Target, ribonuclease P protein component from Alphaproteobacteria: MAEVAMAEPQRTSPERAEPQRKDGSSLARLKRRADFLRVAGVRRKWVTPGVMLQVANAQPDAQQAGPDGTTIQIGFTASRKVGNAVVRNRAIRRLKAVVDEVMPLYAKPGLDYVLIARRDTATRPYALLVEDLKLALRKTGALRADAPRTEGEAS
Binder, the starting nanobody: QVQLVESGGGVVQAGGSLRLSCAASGSISNILLLAWYRQAPGNVRRLVAAIMVRTGTLNYEDSVRGRFTISRDNAENTVSLQMNSLKPEDTAIYYCNVHRRLDSGSGLEFSWGQGTQVTVSS

Predicted complex (target, then binder):
């Protein structure tokens, strides 16, 4: 049970959003900060070598759109423990690319996600970051029932 | 919102072919994925084929590889599934699926069509 919970030592706790806490003057920035705090507080998470994933039920607002359609909100953060600004920006860019490749086919709708960079995010082979995110989706119960099956993995 | 309309389903003999089409309209910017899924009676909906738009990467369910081909038409508002060498186990409702990045946020939106029935008789 336990070690994954301990991995949340990311005081990068997005709830303070210290690395990304910019004096946001827009309502959207305040809303995103509150979303980070809410998602972290649910404590539904999984840590992999390349990313920590936090998951929460989506807020019941106007984000429920269209017939059979829905949205997925995704936040990204990297603490100063990950490295300097160059390293953090690279890590976030790599996680964004992984999200665009993985989430459409694998992630459940109706959930909010926060991806937290780790020390190895910027340098870990891209294919392994992809597998990390798939594993984290499965372990947090956020993997779609209709996700494609890959070799060596069932369900 | 993306609106999706499927066509091309029907009844066909084993070994035959069908071509499904899906017309997309509405808010079609920033599309990340175009896909076909299917749901056979008593089963969950599963991916049949997908195009990752940015990379051109194709994904096929193992049981259809070599028989089905997903493609985008020149109109760029249509995704198609050419289904050859059809088998009775391909009988299912086929659904078009589109994922896009929302213009105003960091989120993803995905939309489904109404489904079109494909029945393969032996």
């Amino acid at each position: 049970m336990a070690e994954v919970a301990m991995a949340e030592p990311q005081r990068t706790s997005p709830e303070r959003a210290e690395p990304q806490r910019k004096d946001g003057s827009s309502l959207a920035r305040l809303k995103r900060r509150a979303d980070f705090l809410r998602v972290a507080g649910v404590r539904r998470k999984w840590v992999t070598p390349g990313v920590m994933l936090q998951v929460a039920n989506a807020q019941p607002d106007a984000q429920q759109a269209g017939p059979d359609g829905t949205t997925i909100q995704i936040g990204f953060t990297a603490s100063r423990k990950v490295g300097n600004a160059v390293v953090r920006n690279r890590a976030i860019r790599r996680l964004k690319a992984v999200v665009d490749e993985v989430m459409p086919l694998y992630a459940k709708p109706g959930l909010d996600y926060v991806l937290i960079a780790r020390r190895d995010t910027a340098t870990r082979p891209y294919a392994l970051l992809v597998e990390d995110l798939k594993l984290a989706l499965r372990k947090t119960g956020a993997l779609r029932a209709d996700a494609p099956r890959t070799e060596g993995e069932a369900s | 919102q993306v609106q999706l309309v499927e066509s091309g389903g029907g009844v066909v003999q084993a070994g035959g072919s069908l071509r499904l089409s899906c017309a997309a309209s509405g808010s079609i910017s920033n599309i990340l994925l175009l896909a076909w899924y299917r749901q056979a009676p008593g089963n969950v909906r599963r991916l049949v084929a997908a195009i990752m738009v940015r990379t051109g990467t194709l994904n096929y369910e193992d049981s259809v590889r070599g028989r089905f081909t997903i493609s985008r038409d020149n109109a760029e508002n249509t995704v198609s599934l050419q289904m050859n060498s059809l088998k009775p186990e391909d009988t299912a409702i086929y659904y078009c699926n589109v994922h896009r990045r929302l213009d105003s946020g960091s989120g993803l939106e995905f939309s489904w069509g109404q489904g079109t029935q494909v029945t393969v008789s032996s």

The target is the protein partner of the RNA in ribonuclease P, the enzyme that trims precursor tRNAs. Everything below is computed, not measured: the structures are predicted, and each variant is judged on its predicted complex and interface. Both chains are numbered sequentially as shown.

The site combines a target helix, including Asp100, Glu101, Pro104 and Leu105, with a strand edge at Thr71, Ile72 and Ile74 and a loop around Asp146 and Pro148. In the starting model, binder CDR1 residues Leu32 and Leu33 lie against the helix. In CDR3, His99 hydrogen-bonds to the backbone of target Pro104, Arg101 forms a salt bridge with target Asp100, and Leu108 and Phe110 pair backbone to backbone with target Ile72 and Thr70. The starting nanobody is the first template.

The first variant carries Leu108Ser, in CDR3. It is computed to be strongly unfavorable, and the template stays as it is. In the template, Leu108 rests against target Ile74 while its backbone pairs with target Ile72. With serine, the model settles on no reliable placement, so there are no new contacts to read. A likely reason is that a small polar side chain is a poor substitute for leucine beside isoleucine.

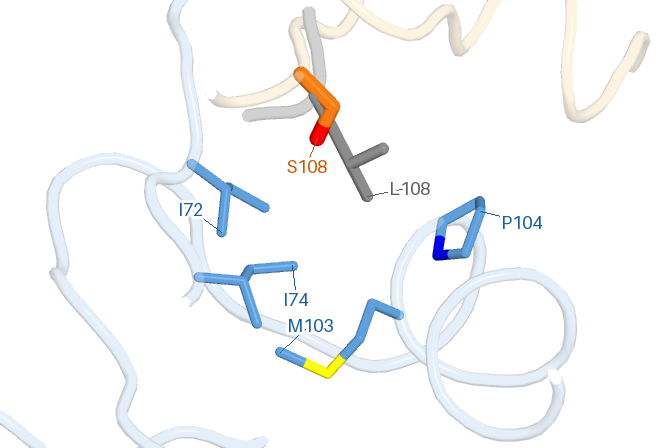
Close-up of Leu108Ser laid onto the earlier design's pose, with the old side chain gray, the new one orange, and target Ile72, Ile74, Met103 and Pro104 blue. The close-ups each come from a single predicted structure, whose polar contacts are dashed; the discussion ignores those that don't recur across predictions.

Next comes Phe110Ala, two positions further along CDR3. This variant is predicted to be highly beneficial and becomes the template. Phe110 touches target Thr70, Ile72 and Pro109; Ala110 gives up those side-chain contacts but keeps the backbone pairing with target Thr70. The whole pose shifts, and Leu108 now also reaches target Met103 and Pro104. Removing the bulky ring may let the loop settle differently, though the contacts alone do not account for so large a gain.

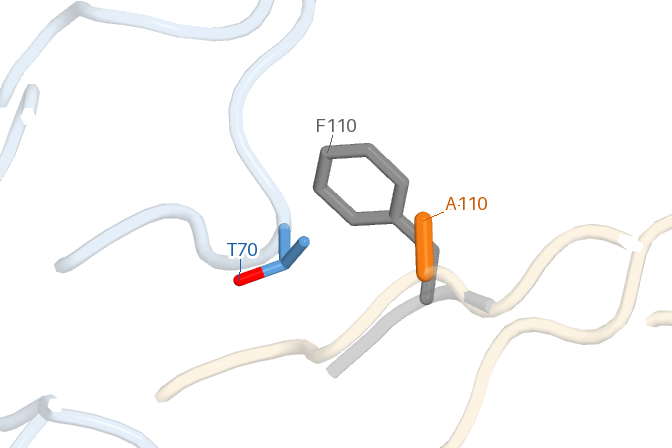
Close-up of Phe110Ala, with the old binder laid onto the new pose and target Thr70 drawn.

The following variant has Ser106Phe, also in CDR3. It is predicted to be neutral, and the template is kept. Ser106 only grazes target Ile74 and Phe76. Phe106 lies against target Lys31, and its backbone pairs with that of target Ile74. These added contacts bring no computed advantage, and the model does not show why.

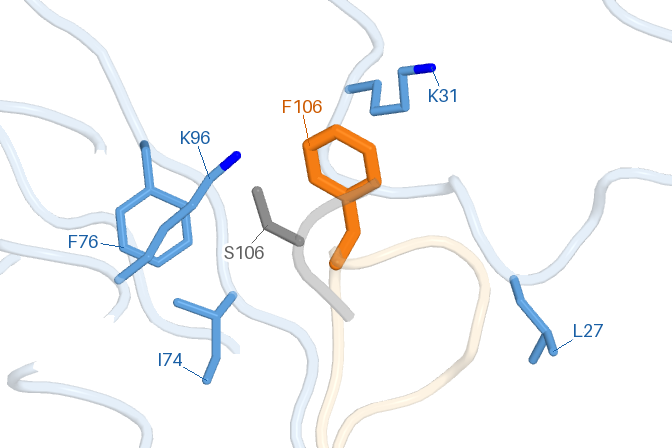
Close-up of Ser106Phe, with target Leu27, Lys31, Ile74, Phe76 and Lys96 drawn.

In CDR1, the change is Leu32Ile. The variant scores level with the template, which is not replaced. Leu32 touches target Asp100 and Pro104; Ile32 keeps only Asp100. The pose also moves. Binder Leu108 loses its contacts with target Ile72, Ile74 and Pro104 and pairs through its backbone with target Leu27 instead, while binder Asp62 meets target Arg149 and binder His99 gains a hydrogen bond to the backbone of target Ser25. Gains and losses may roughly cancel.

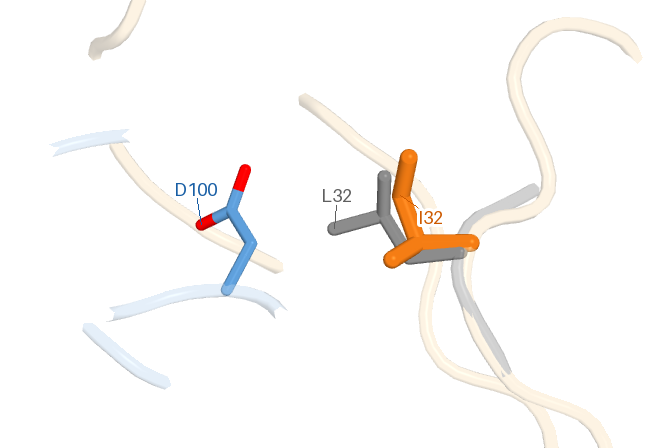
Close-up of Leu32Ile, with the old binder laid onto the new pose and target Asp100 drawn.

The same position then receives Leu32Tyr. This variant ranks far worse in the computed comparison, so the template stands. The leucine's contacts with target Asp100 and Pro104 have no dependable counterpart, because the tyrosine variant gets no trustworthy pose. Tyrosine is larger than leucine, and its bulk may not fit here.

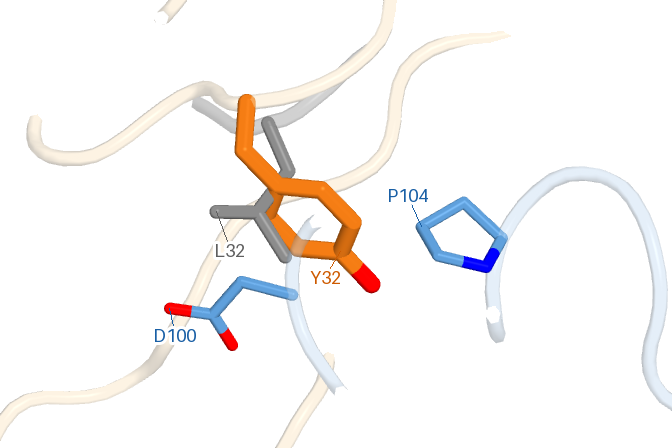
Close-up of Leu32Tyr laid onto the earlier design's pose, with target Asp100 and Pro104 drawn.

Back in CDR3, the change is Ala110Thr. It is computed to be unfavorable, and alanine remains in the template. Both residues pair through the backbone with target Thr70, and Thr110 adds side-chain contact with that same residue. The extra contact does not pay off. As with the phenylalanine that stood here before, a side chain larger than alanine may simply be unwelcome.

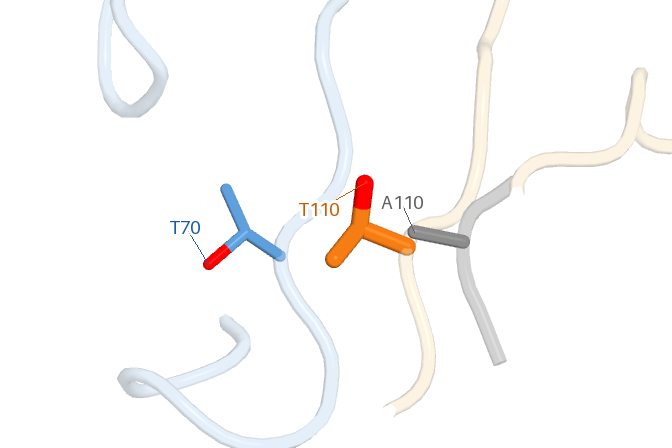
Close-up of Ala110Thr, with target Thr70 drawn.

Leu108Met is the next CDR3 change. The variant scores above the template and replaces it. Leu108 already touches target Ile74, Met103 and Pro104; Met108 keeps these, adds Ile72, Val99 and Asp100, and retains the backbone pairing with target Ile72. Elsewhere, binder Ala50 loses its contact with target Leu105. Methionine's long, nonpolar side chain plausibly suits this largely greasy patch between strand and helix.

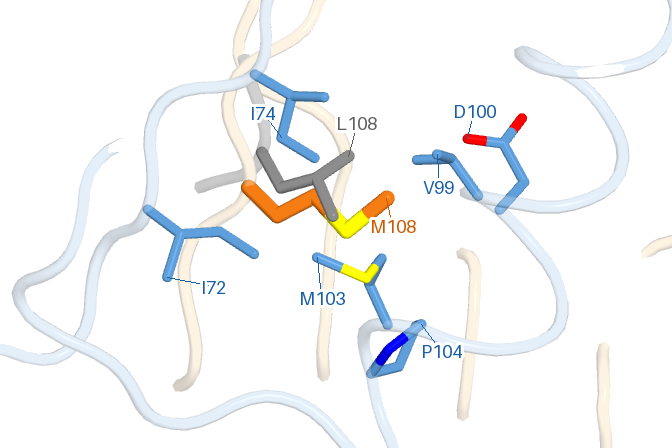
Close-up of Leu108Met, with target Ile72, Ile74, Val99, Asp100, Met103 and Pro104 drawn.

Three CDR3 changes arrive together: Ser106Asn, Met108Phe and Glu109Arg. The combination is predicted to be neutral, and the template is unchanged. Asn106 settles against target Phe76. Phe108 keeps the backbone pairing with target Ile72 and the contacts with Ile72, Ile74, Met103 and Pro104, but loses Val99 and Asp100. Arg109 trades firm contact with target Thr71 for loose approaches to Ala65, Asp68, Thr70 and Thr71. Nothing separates the three effects, which could be offsetting one another.

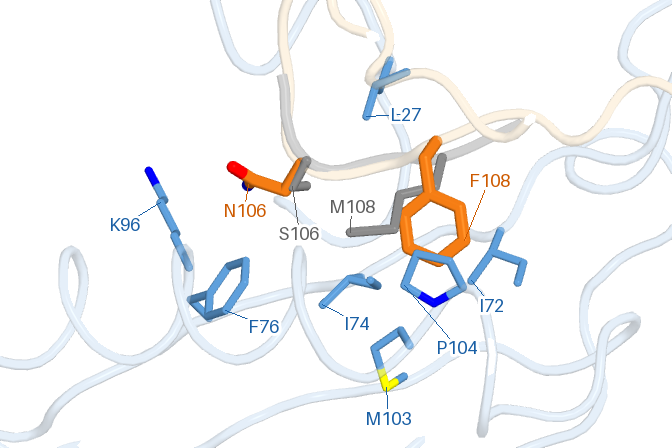
Close-up of Met108Phe and Ser106Asn, with target Leu27, Ile72, Ile74, Phe76, Lys96, Met103 and Pro104 drawn.

In CDR2, Met52Leu is the sole change. The variant ranks about even with the template, which carries on. Both Met52 and Leu52 rest against target Glu101 and no other target residue. Two nonpolar side chains of similar size doing the same job would be expected to score alike.

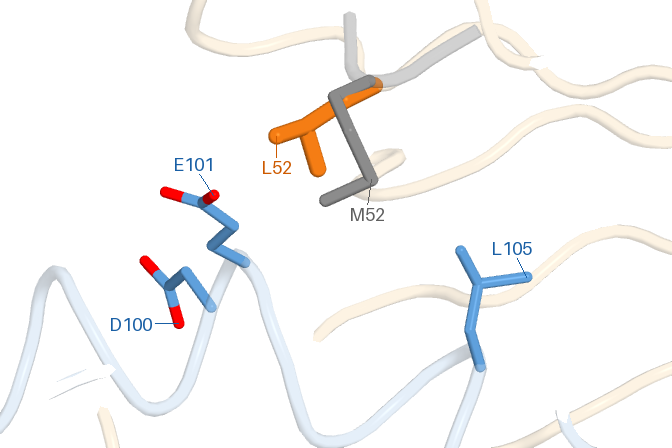
Close-up of Met52Leu, with target Asp100, Glu101 and Leu105 drawn.

CDR1 is altered next, by Leu33Arg. This is predicted to be severely deleterious, and the template keeps its leucine. Leu33 sits against target Pro104 and Leu105; for Arg33 the model offers no placement worth trusting. A long, charged side chain is probably a poor match for those two nonpolar neighbors.

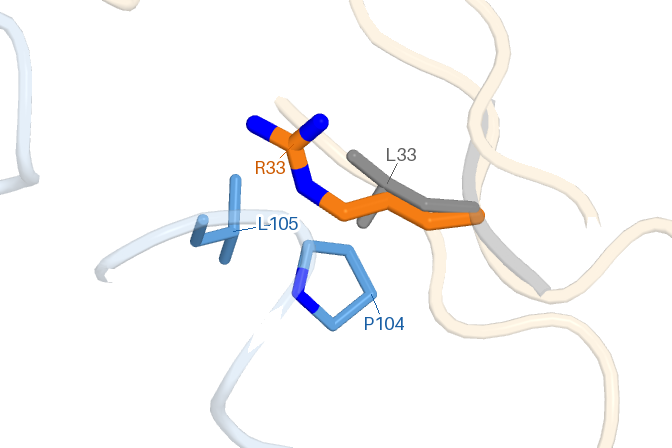
Close-up of Leu33Arg laid onto the earlier design's pose, with target Pro104 and Leu105 drawn.

Ser106Phe returns, now in a template with Ala110 and Met108. It is again computed to be neutral, and serine stays. Where Ser106 makes only glancing approaches to target Ile74 and Phe76, Phe106 presses against both and against Lys96 as well. The ring finds more neighbors than it did in the earlier template, yet the score does not follow, and the contacts do not say why.

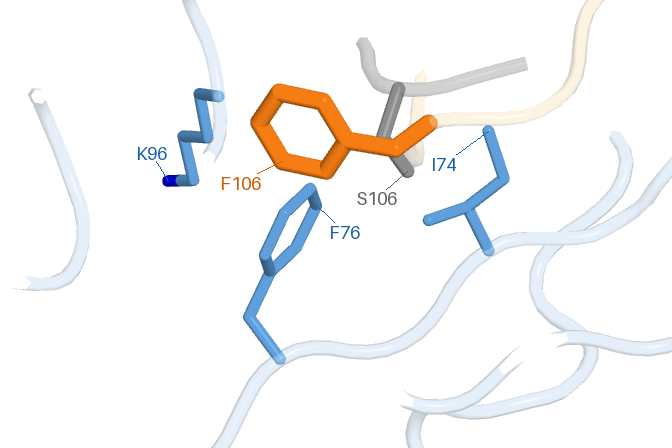
Close-up of Ser106Phe, with target Ile74, Phe76 and Lys96 drawn.

Thr57Arg, in CDR2, follows. The variant scores neither above nor below the template, which is retained. Thr57 has no steady contact with the target, whereas Arg57 forms a salt bridge with target Glu101. The charges are well matched, but the benefit may be offset by the cost of ordering a flexible arginine and stripping water from both groups.

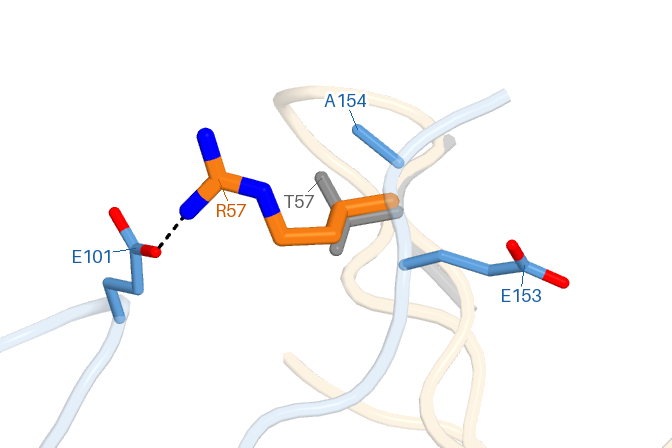
Close-up of Thr57Arg, with target Glu101, Glu153 and Ala154 drawn.

At CDR1 position 32, the change is Leu32Asn. It is predicted to be deleterious and is not carried forward. Leucine's contacts with target Asp100 and Pro104 give way to a hydrogen bond from the asparagine side chain to the backbone of Asp100. The pose shifts: binder Leu47 gains a backbone hydrogen bond to target Asp146, Ala50 touches Leu105 and Asn59 touches Pro148, but Met108 loses its backbone pairing with target Ile72 and its contacts with Ile72 and Ile74. Polar asparagine probably cannot replace leucine's nonpolar contact.

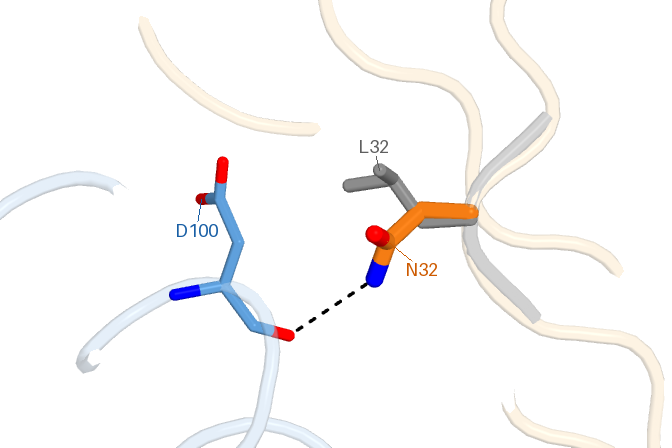
Close-up of Leu32Asn, with the old binder laid onto the new pose and target Asp100 drawn.

Another triple variant combines Leu32Tyr and Leu33Ile in CDR1 with Arg101Leu in CDR3. It ranks far worse by computation, and the template is untouched. At stake are Leu32's contacts with target Asp100 and Pro104, Leu33's with Pro104 and Leu105, and Arg101's salt bridge with Asp100. No believable pose emerges for any of the three new residues. Leu32Tyr alone fares just as poorly in an earlier template, so this result says little about the other two changes.

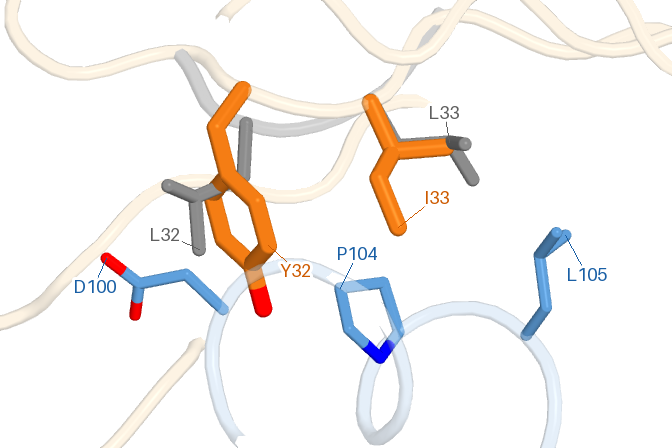
Close-up of Leu32Tyr and Leu33Ile laid onto the earlier design's pose, with target Asp100, Pro104 and Leu105 drawn.

His99Leu comes next, in CDR3. The variant is computed to be strongly unfavorable, and histidine remains. His99 touches target Pro104 and hydrogen-bonds to its backbone; Leu99 keeps the touch but loses the bond. The pose shifts, and binder Met52 gains contact with target Pro104. Leucine has neither the ring nor the polar group of histidine, and losing both may be what hurts.

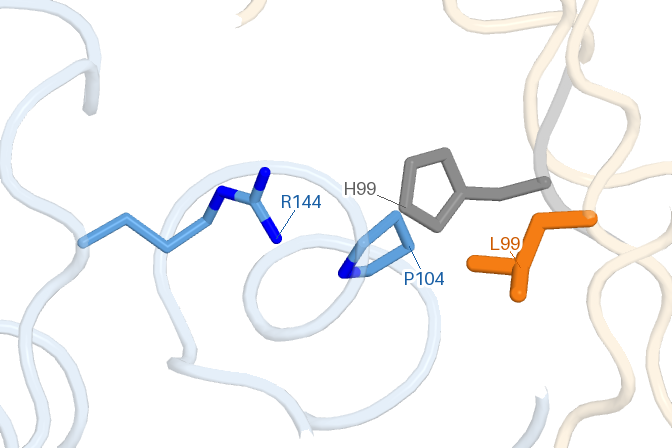
Close-up of His99Leu, with target Pro104 and Arg144 drawn.

Then three changes are made at once: Leu33Ser in CDR1, with Gly105Thr and Ser106Phe in CDR3. The combination is predicted to be beneficial and becomes the template. Ser33 keeps contact with target Pro104 but drops Leu105. Thr105 reaches target Ala28 and Arg29, where Gly105 has no steady contact, and Phe106 lies against Phe76 and Lys96. Elsewhere, binder Ala50 touches target Leu105, Met52 touches Pro104 and Arg54 touches Ala97. Ser106Phe alone is neutral in two earlier templates, so it does not explain the gain by itself; how the credit divides is unknown.

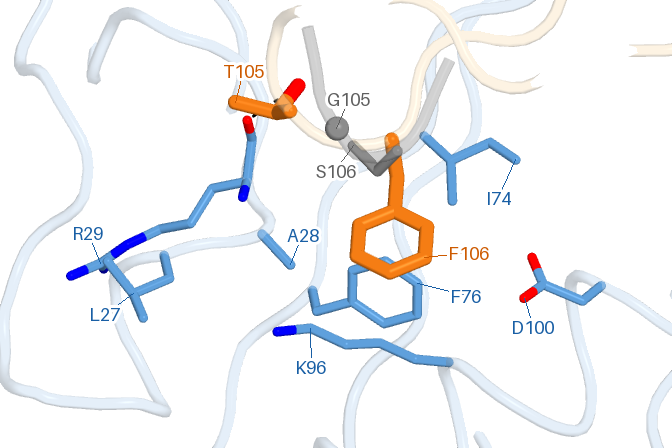
Close-up of Ser106Phe and Gly105Thr, with target Leu27, Ala28, Arg29, Ile74, Phe76, Lys96 and Asp100 drawn.

His99Tyr revisits CDR3. The variant is computed to be on a par with the template, which keeps its histidine. Tyr99 lacks the hydrogen bond to the backbone of target Pro104 but still touches Pro104 and adds Ile72. Binder Tyr37 also gains a hydrogen bond to target Arg144, and Glu109 touches Thr70. Tyrosine, like histidine, is a polar aromatic residue, which may explain why it is tolerated.

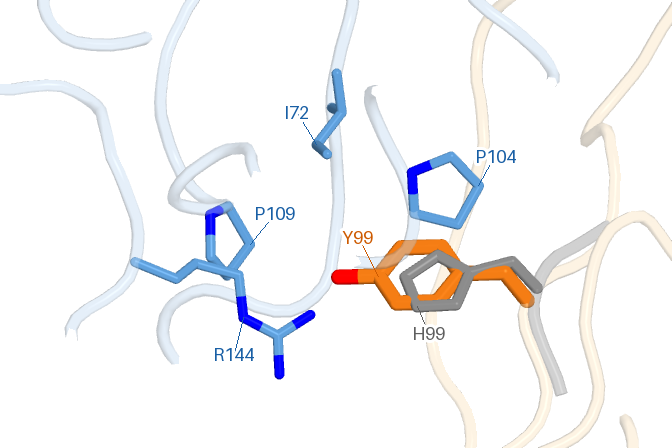
Close-up of His99Tyr, with target Ile72, Pro104, Pro109 and Arg144 drawn.

In CDR2, the change is Ala50Trp. This variant scores far below the template in the computed ranking, and alanine is kept. Ala50 touches target Leu105; Trp50 touches both Leu105 and Glu101. However, the pose shifts, and binder Ser33 loses target Pro104 while Tyr37 loses Asp146. Binder Arg46 also moves away from the like-charged target Arg149, a relief that does not rescue the score. Tryptophan is probably too bulky for this spot.

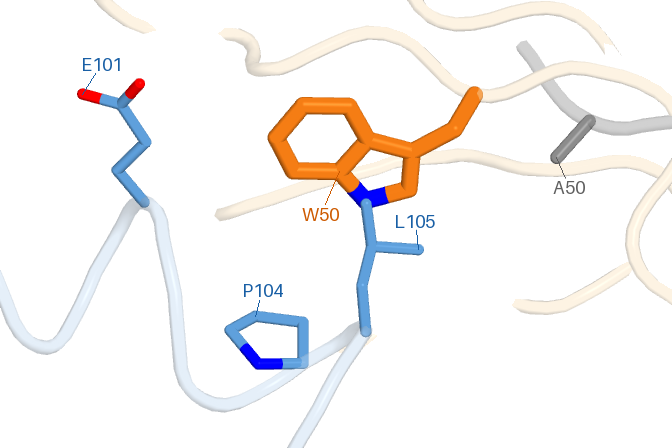
Close-up of Ala50Trp, with target Glu101, Pro104 and Leu105 drawn.

The overall best is therefore the template from the Leu33Ser, Gly105Thr and Ser106Phe combination, which also carries Phe110Ala and Leu108Met. It is predicted to rank far better than the starting nanobody, with a confident modelled interface.
Final design: QVQLVESGGGVVQAGGSLRLSCAASGSISNILSLAWYRQAPGNVRRLVAAIMVRTGTLNYEDSVRGRFTISRDNAENTVSLQMNSLKPEDTAIYYCNVHRRLDSTFGMEASWGQGTQVTVSS

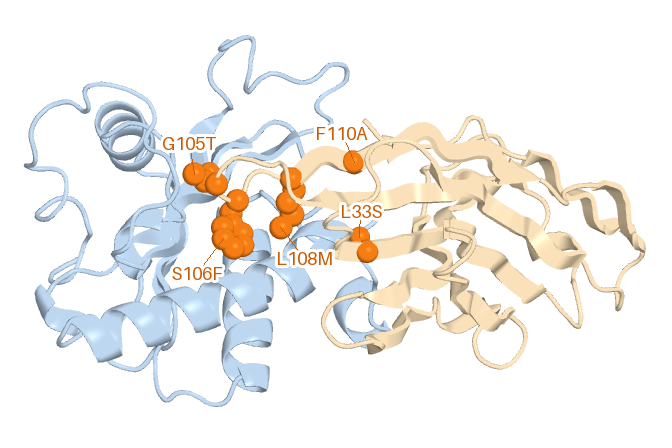
The whole final complex, with the target pale blue, the binder pale orange, and the side chains that differ from the start shown as orange spheres.

What this target wants, as far as the predictions go, is a CDR3 that runs along the strand and closes over the neighboring helix. Position 108 is central: they favor a nonpolar side chain against target Ile72, Ile74, Val99, Met103 and Pro104, with methionine above leucine and serine strongly disfavored. Phenylalanine there is seen only in a neutral combination, so its own effect is open. At 110, alanine is favored over both phenylalanine and threonine, while the backbone pairs with target Thr70.

Position 99 favors a polar aromatic residue beside target Pro104: histidine and tyrosine score alike, and leucine does far worse. Position 32 favors leucine or isoleucine near target Asp100; asparagine is worse and tyrosine much worse. At 33, arginine is to be avoided, while serine is acceptable at least alongside Thr105 and Phe106. That pair adds contacts with target Ala28, Arg29, Phe76 and Lys96, but its value is established only together with Ser33.

In CDR2, position 50 favors small alanine over tryptophan. Methionine and leucine are interchangeable at 52, and a new salt bridge from 57 to target Glu101 brings no computed gain. Arg101 faces target Asp100 with a well-matched charge, though no variant tests that position alone. More contact is not reliably better here: Thr110, Trp50 and the lone Phe106 all add some without improving the prediction.